Reading a minibinder's interface with a HigA antidote protein

The target is a bacterial addiction module antidote protein of the HigA family, or possibly one domain of it. The binder has 65 residues.

Target sequence: MDKELADIHPGEILFEDFLKPMNLSAYKLAKDTKIDPKRISDIVHGRRAISVDTALRFSQYFGNSAEFWLNIQNHFDLEQKKKELKKELKEIRRFIPIEKAS

Starting design: PPRYFVLFKLFMAAQTSKSPEELRRKFEEIKKEFVRVFPGISKEDTEEFFKEKEKVLEEYLKELQ

The binder starts with its opening loop and first helix against the target. Its Y4 and F5 make backbone hydrogen bonds to target D17, while its F5, F8, K9 and F11 cover a surface that includes target L5, F18, F68, I72 and H75. Further along, binder R36, V37 and F38 meet target G63, N64, F18 and M22.

Every structure here is a prediction, and each effect on binding is judged by computation from those models, without measurement. Each design makes one swap in the current lead, the best binder so far, and only improvements are carried forward.

1. What does L7Y do in the binder's first helix? The predicted effect is neutral. Leucine only grazes target L5, and tyrosine merely brushes target M1 as well, so the larger ring seems to find little to hold.

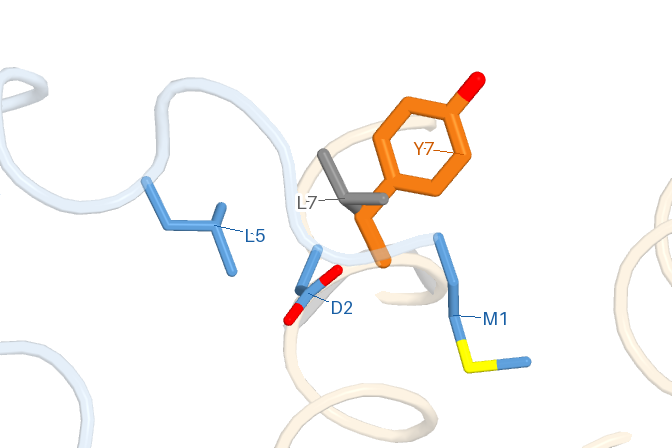
L7Y beside target M1, D2 and L5, with the old side chain gray, the new one orange and target residues blue. Here and below, any dashes link polar atoms that lie close in one sampled model; the description keeps to bonds found in a majority of the models.

2. How does F5L fare in the same helix? Its predicted effect is strongly negative. Phenylalanine rests against target F18 and F68, whereas the leucine design has no reliable modelled placement. The ring may be needed to fill this aromatic site.

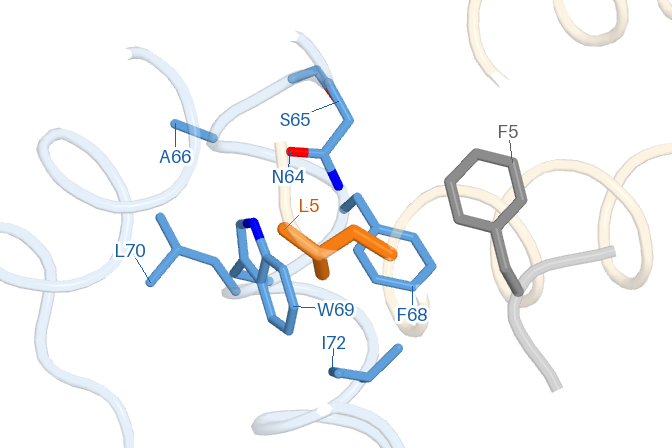
F5L, overlaid on the earlier pose, near target N64, F68, W69 and I72.

3. What about M12F, further along that helix? The predicted effect is positive, and this design becomes the current lead. Methionine scarcely reaches target N71, but phenylalanine lies against N71, I72 and H75, plausibly because a broad ring covers more of that helix. Binder F5 also gains target N64, and binder F8 trades target N71 for I13.

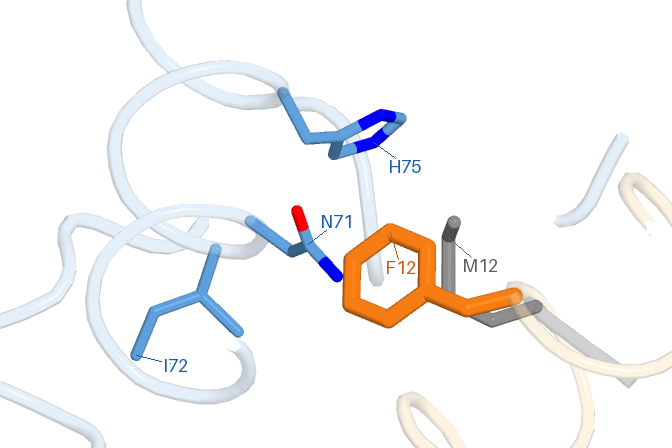
M12F with target N71, I72 and H75.

4. Does P2V matter in the opening loop? It has a negative predicted effect. Valine keeps proline's contact with target D17 and adds target P21, so the contacts do not explain the decline. Proline's rigidity may help shape the loop.

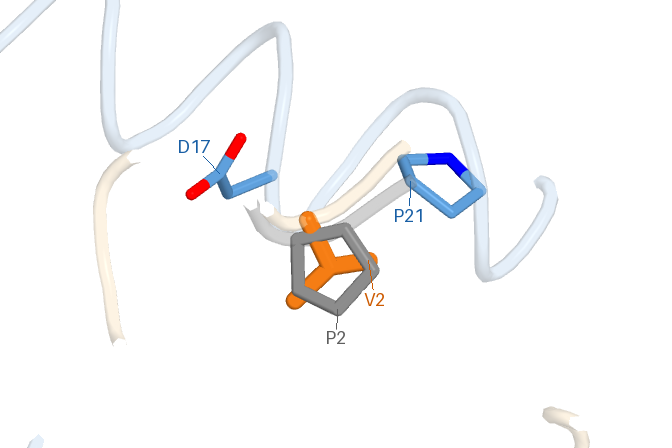
P2V with target D17 and P21.

5. How does the first helix take F5M? The effect is predicted to be strongly negative. Phenylalanine sits against target F18, N64 and F68, while methionine yields no dependable pose. A flexible hydrophobic chain apparently cannot replace the flat ring.

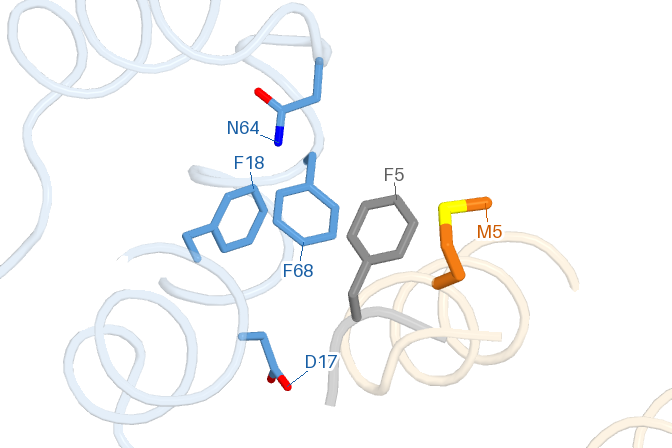
F5M with target D17, F18, N64 and F68.

6. What follows from K9T, one turn along? The predicted effect is negligible. Lysine and threonine both lean on target F68, suggesting that this contact needs neither length nor positive charge.

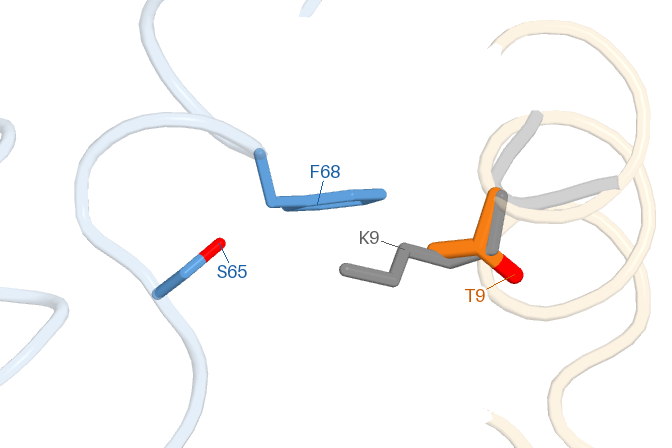
K9T with target S65 and F68.

7. What happens with F5H? Here the predicted effect is sharply negative. The packing against target F18, N64 and F68 gives way to an uncertain placement. Histidine is aromatic, but probably too small and polar for this site.

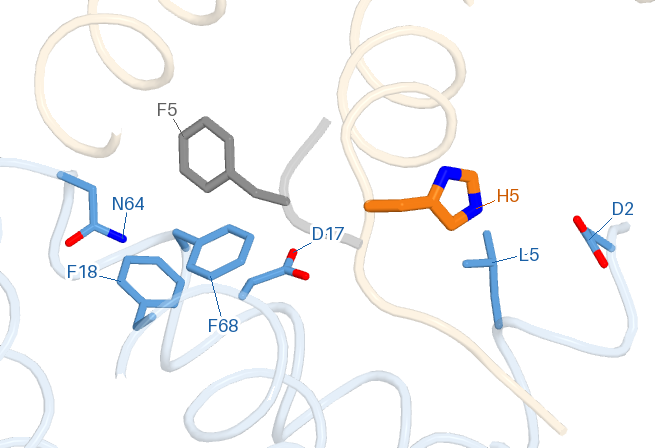
F5H, overlaid on the earlier pose, near target D17, F18, N64 and F68.

8. And F5R? A large negative effect is predicted, again without a trustworthy pose. Although target D17 is nearby, arginine would put a charge where phenylalanine meets the nonpolar rings of target F18 and F68, which is likely costly.

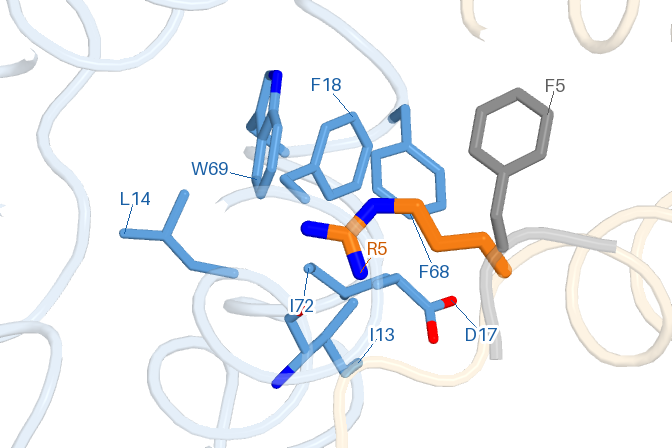
F5R, overlaid on the earlier pose, near target D17, F18, F68 and W69.

9. What does E33L do in the second helix? Its predicted effect is neutral. Glutamate hydrogen-bonds to the backbone of target S65, while leucine only skims target G63 and N64. A new hydrogen bond from binder Y60 to target D2 may offset the loss.

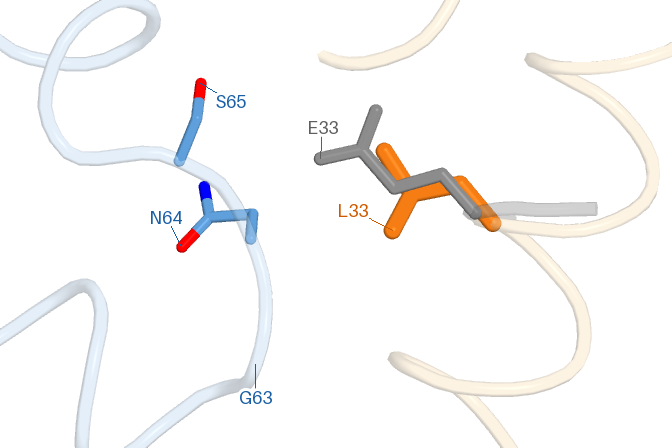
E33L with target G63, N64 and S65.

10. Does F11I make a difference in the first helix? The predicted effect is about nil. Phenylalanine contacts target L5 and H75, and isoleucine hardly reaches even L5, so this packing appears to contribute little.

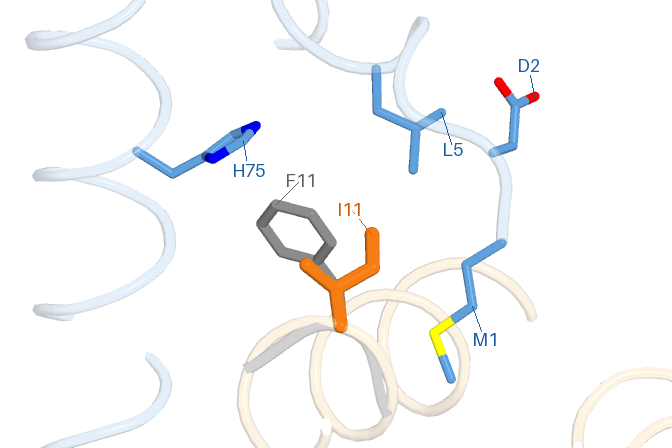
F11I with target M1, D2, L5 and H75.

11. What about R3I in the opening loop? It comes out neutral in the prediction. In the current lead, arginine only brushes target E4 and D17, and isoleucine just brushes D17. The charge seems dispensable despite these acidic neighbors.

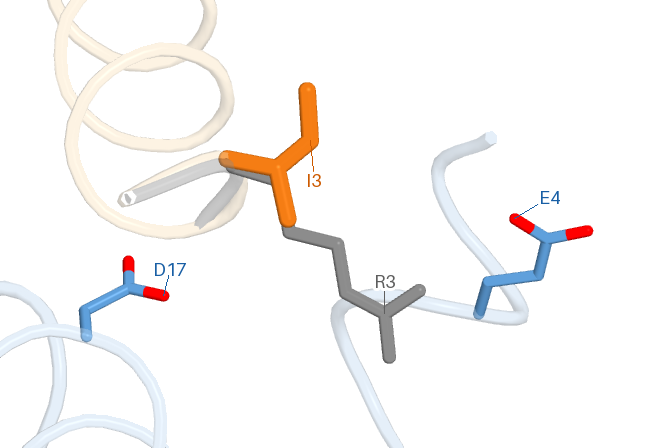
R3I with target E4 and D17.

12. How does V37D fare in the second helix? The predicted effect is heavily negative. Valine rests on target N64, but with aspartate the complex cannot be placed with confidence. Burying a carboxylate here may cost too much, and aspartate also tends to weaken helices.

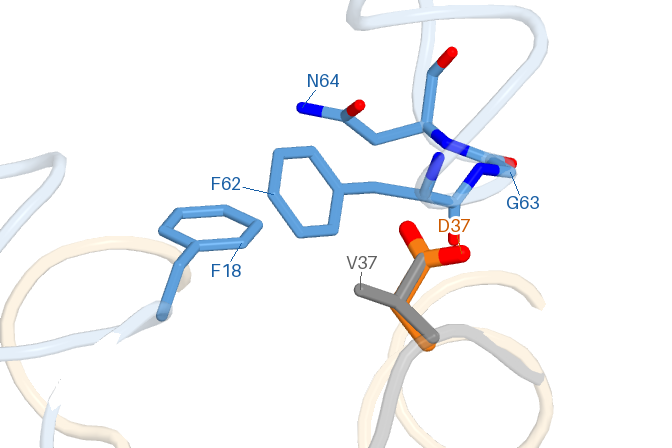
V37D, overlaid on the earlier pose, near target F18, F62, G63 and N64.

13. What comes of F38Y, in the loop after that helix? The predicted effect is strongly positive, making this design the current lead. Phenylalanine contacts target F18 and M22. Tyrosine gives up F18, keeps M22 and hydrogen-bonds to the backbone of target D17, so its hydroxyl probably supplies the gain. Binder Y4 also picks up target E12.

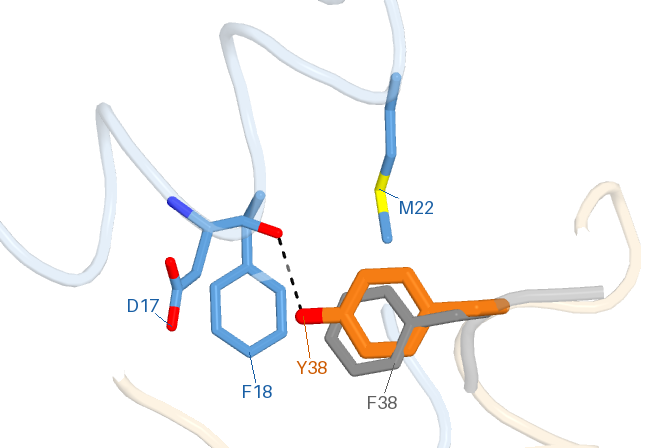
F38Y with target D17, F18 and M22.

14. With binder F12 and Y38 in place, what does F5L do? Its predicted effect is strongly negative. Leucine keeps the backbone hydrogen bond to target D17 and rests against D17, F18 and F68, but loses target N64. Binder L7 gains target L5. So much survives that the likely cause is a poorer fit without the ring.

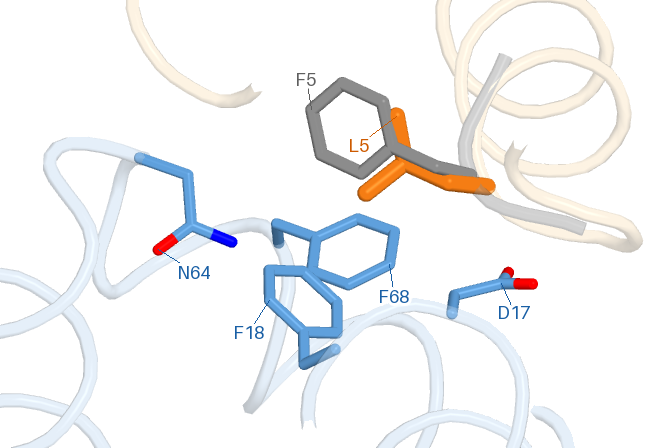
F5L with target D17, F18, N64 and F68.

15. How about F11M in the first helix? No real effect is predicted. Methionine retains phenylalanine's contacts with target L5 and H75 and adds target D2, while binder L7 settles against target L5. As with isoleucine, the position appears tolerant.

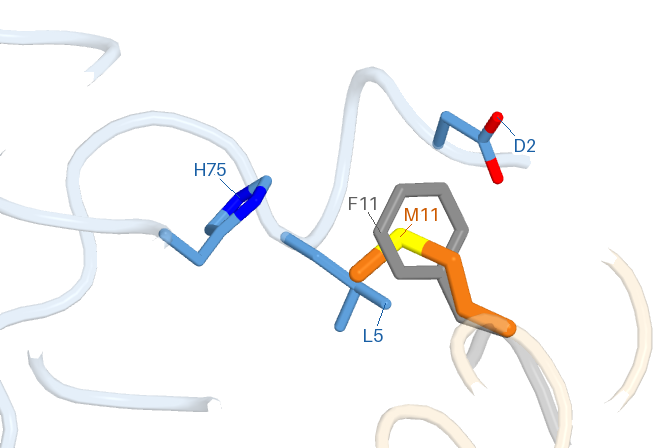
F11M with target D2, L5 and H75.

16. What does E33H bring to the second helix? The predicted effect is steeply negative. Histidine stays on target N64 but loses glutamate's hydrogen bond to the target S65 backbone. Binder F5 also loses target N64, and binder R36 loses its bond to the target G63 backbone. Since leucine was tolerated without the S65 bond, this wider disturbance is the likelier cause.

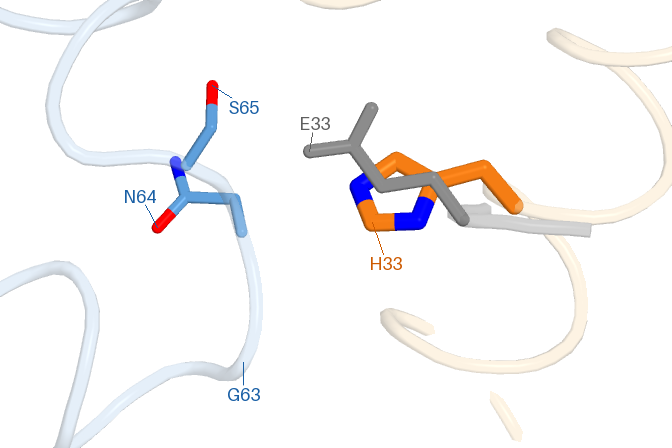
E33H with target G63, N64 and S65.

17. What happens with F12L in the first helix? The prediction is a large negative effect. Leucine keeps target N71 but loses I72 and H75, and binder F8 loses target I13. Like methionine before it, leucine seems unable to span the patch that the ring covers.

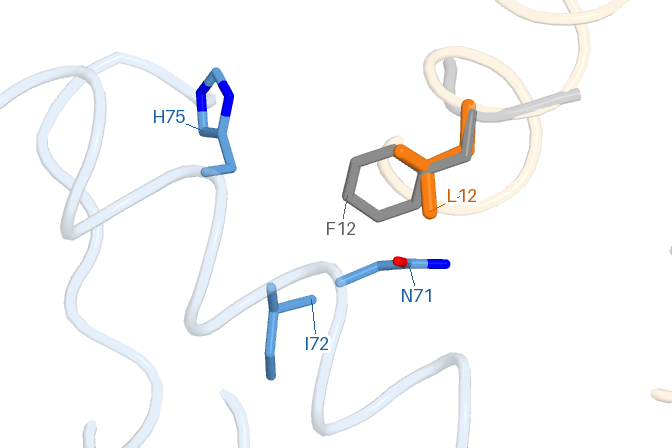
F12L with target N71, I72 and H75.

18. Does K9N matter in that helix? The predicted effect is neutral. Asparagine lies against target F68 as lysine does, and binder F8 adds target I8. Together with threonine, this suggests that the position accepts varied polar side chains.

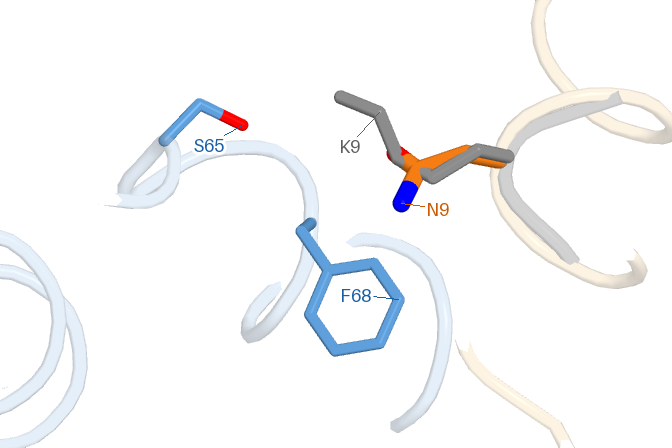
K9N with target S65 and F68.

The best design overall is design 13, which carries M12F and F38Y. Its modelled interface is confident, and its predicted binding is far better than the starting design's.

Final design: PPRYFVLFKLFFAAQTSKSPEELRRKFEEIKKEFVRVYPGISKEDTEEFFKEKEKVLEEYLKELQ

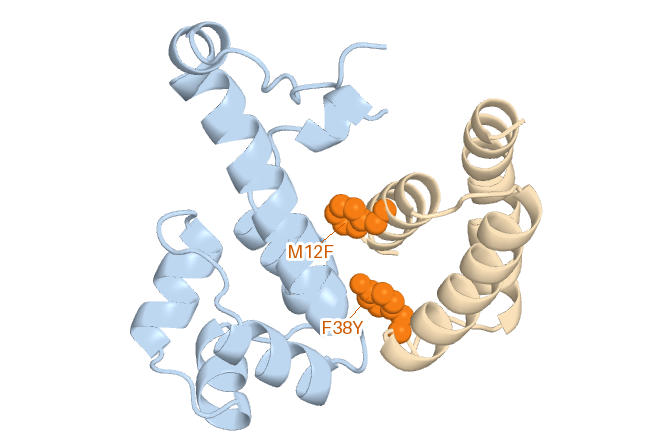
The final complex, with the target pale blue, the binder pale orange and the changed side chains, M12F and F38Y, as orange spheres.

What does this target want from a binder? The predictions favor phenylalanine at binder position 5, against target F18, N64 and F68, and at position 12, across target N71, I72 and H75. At position 38 they favor tyrosine, which pairs packing on target M22 with a hydrogen bond to the target D17 backbone. They also support keeping proline at binder position 2 and the small, nonpolar valine at 37, though each faced only one alternative. Binder Y4 and F8 make broad contacts but were never swapped, so their needs are untested.

Binder positions 3, 7, 9 and 11 look tolerant of the swaps tried, and position 33 accepts glutamate or leucine. The predictions argue against leucine, methionine, histidine or arginine at binder position 5, leucine or methionine at 12, valine at 2, histidine at 33 and aspartate at 37.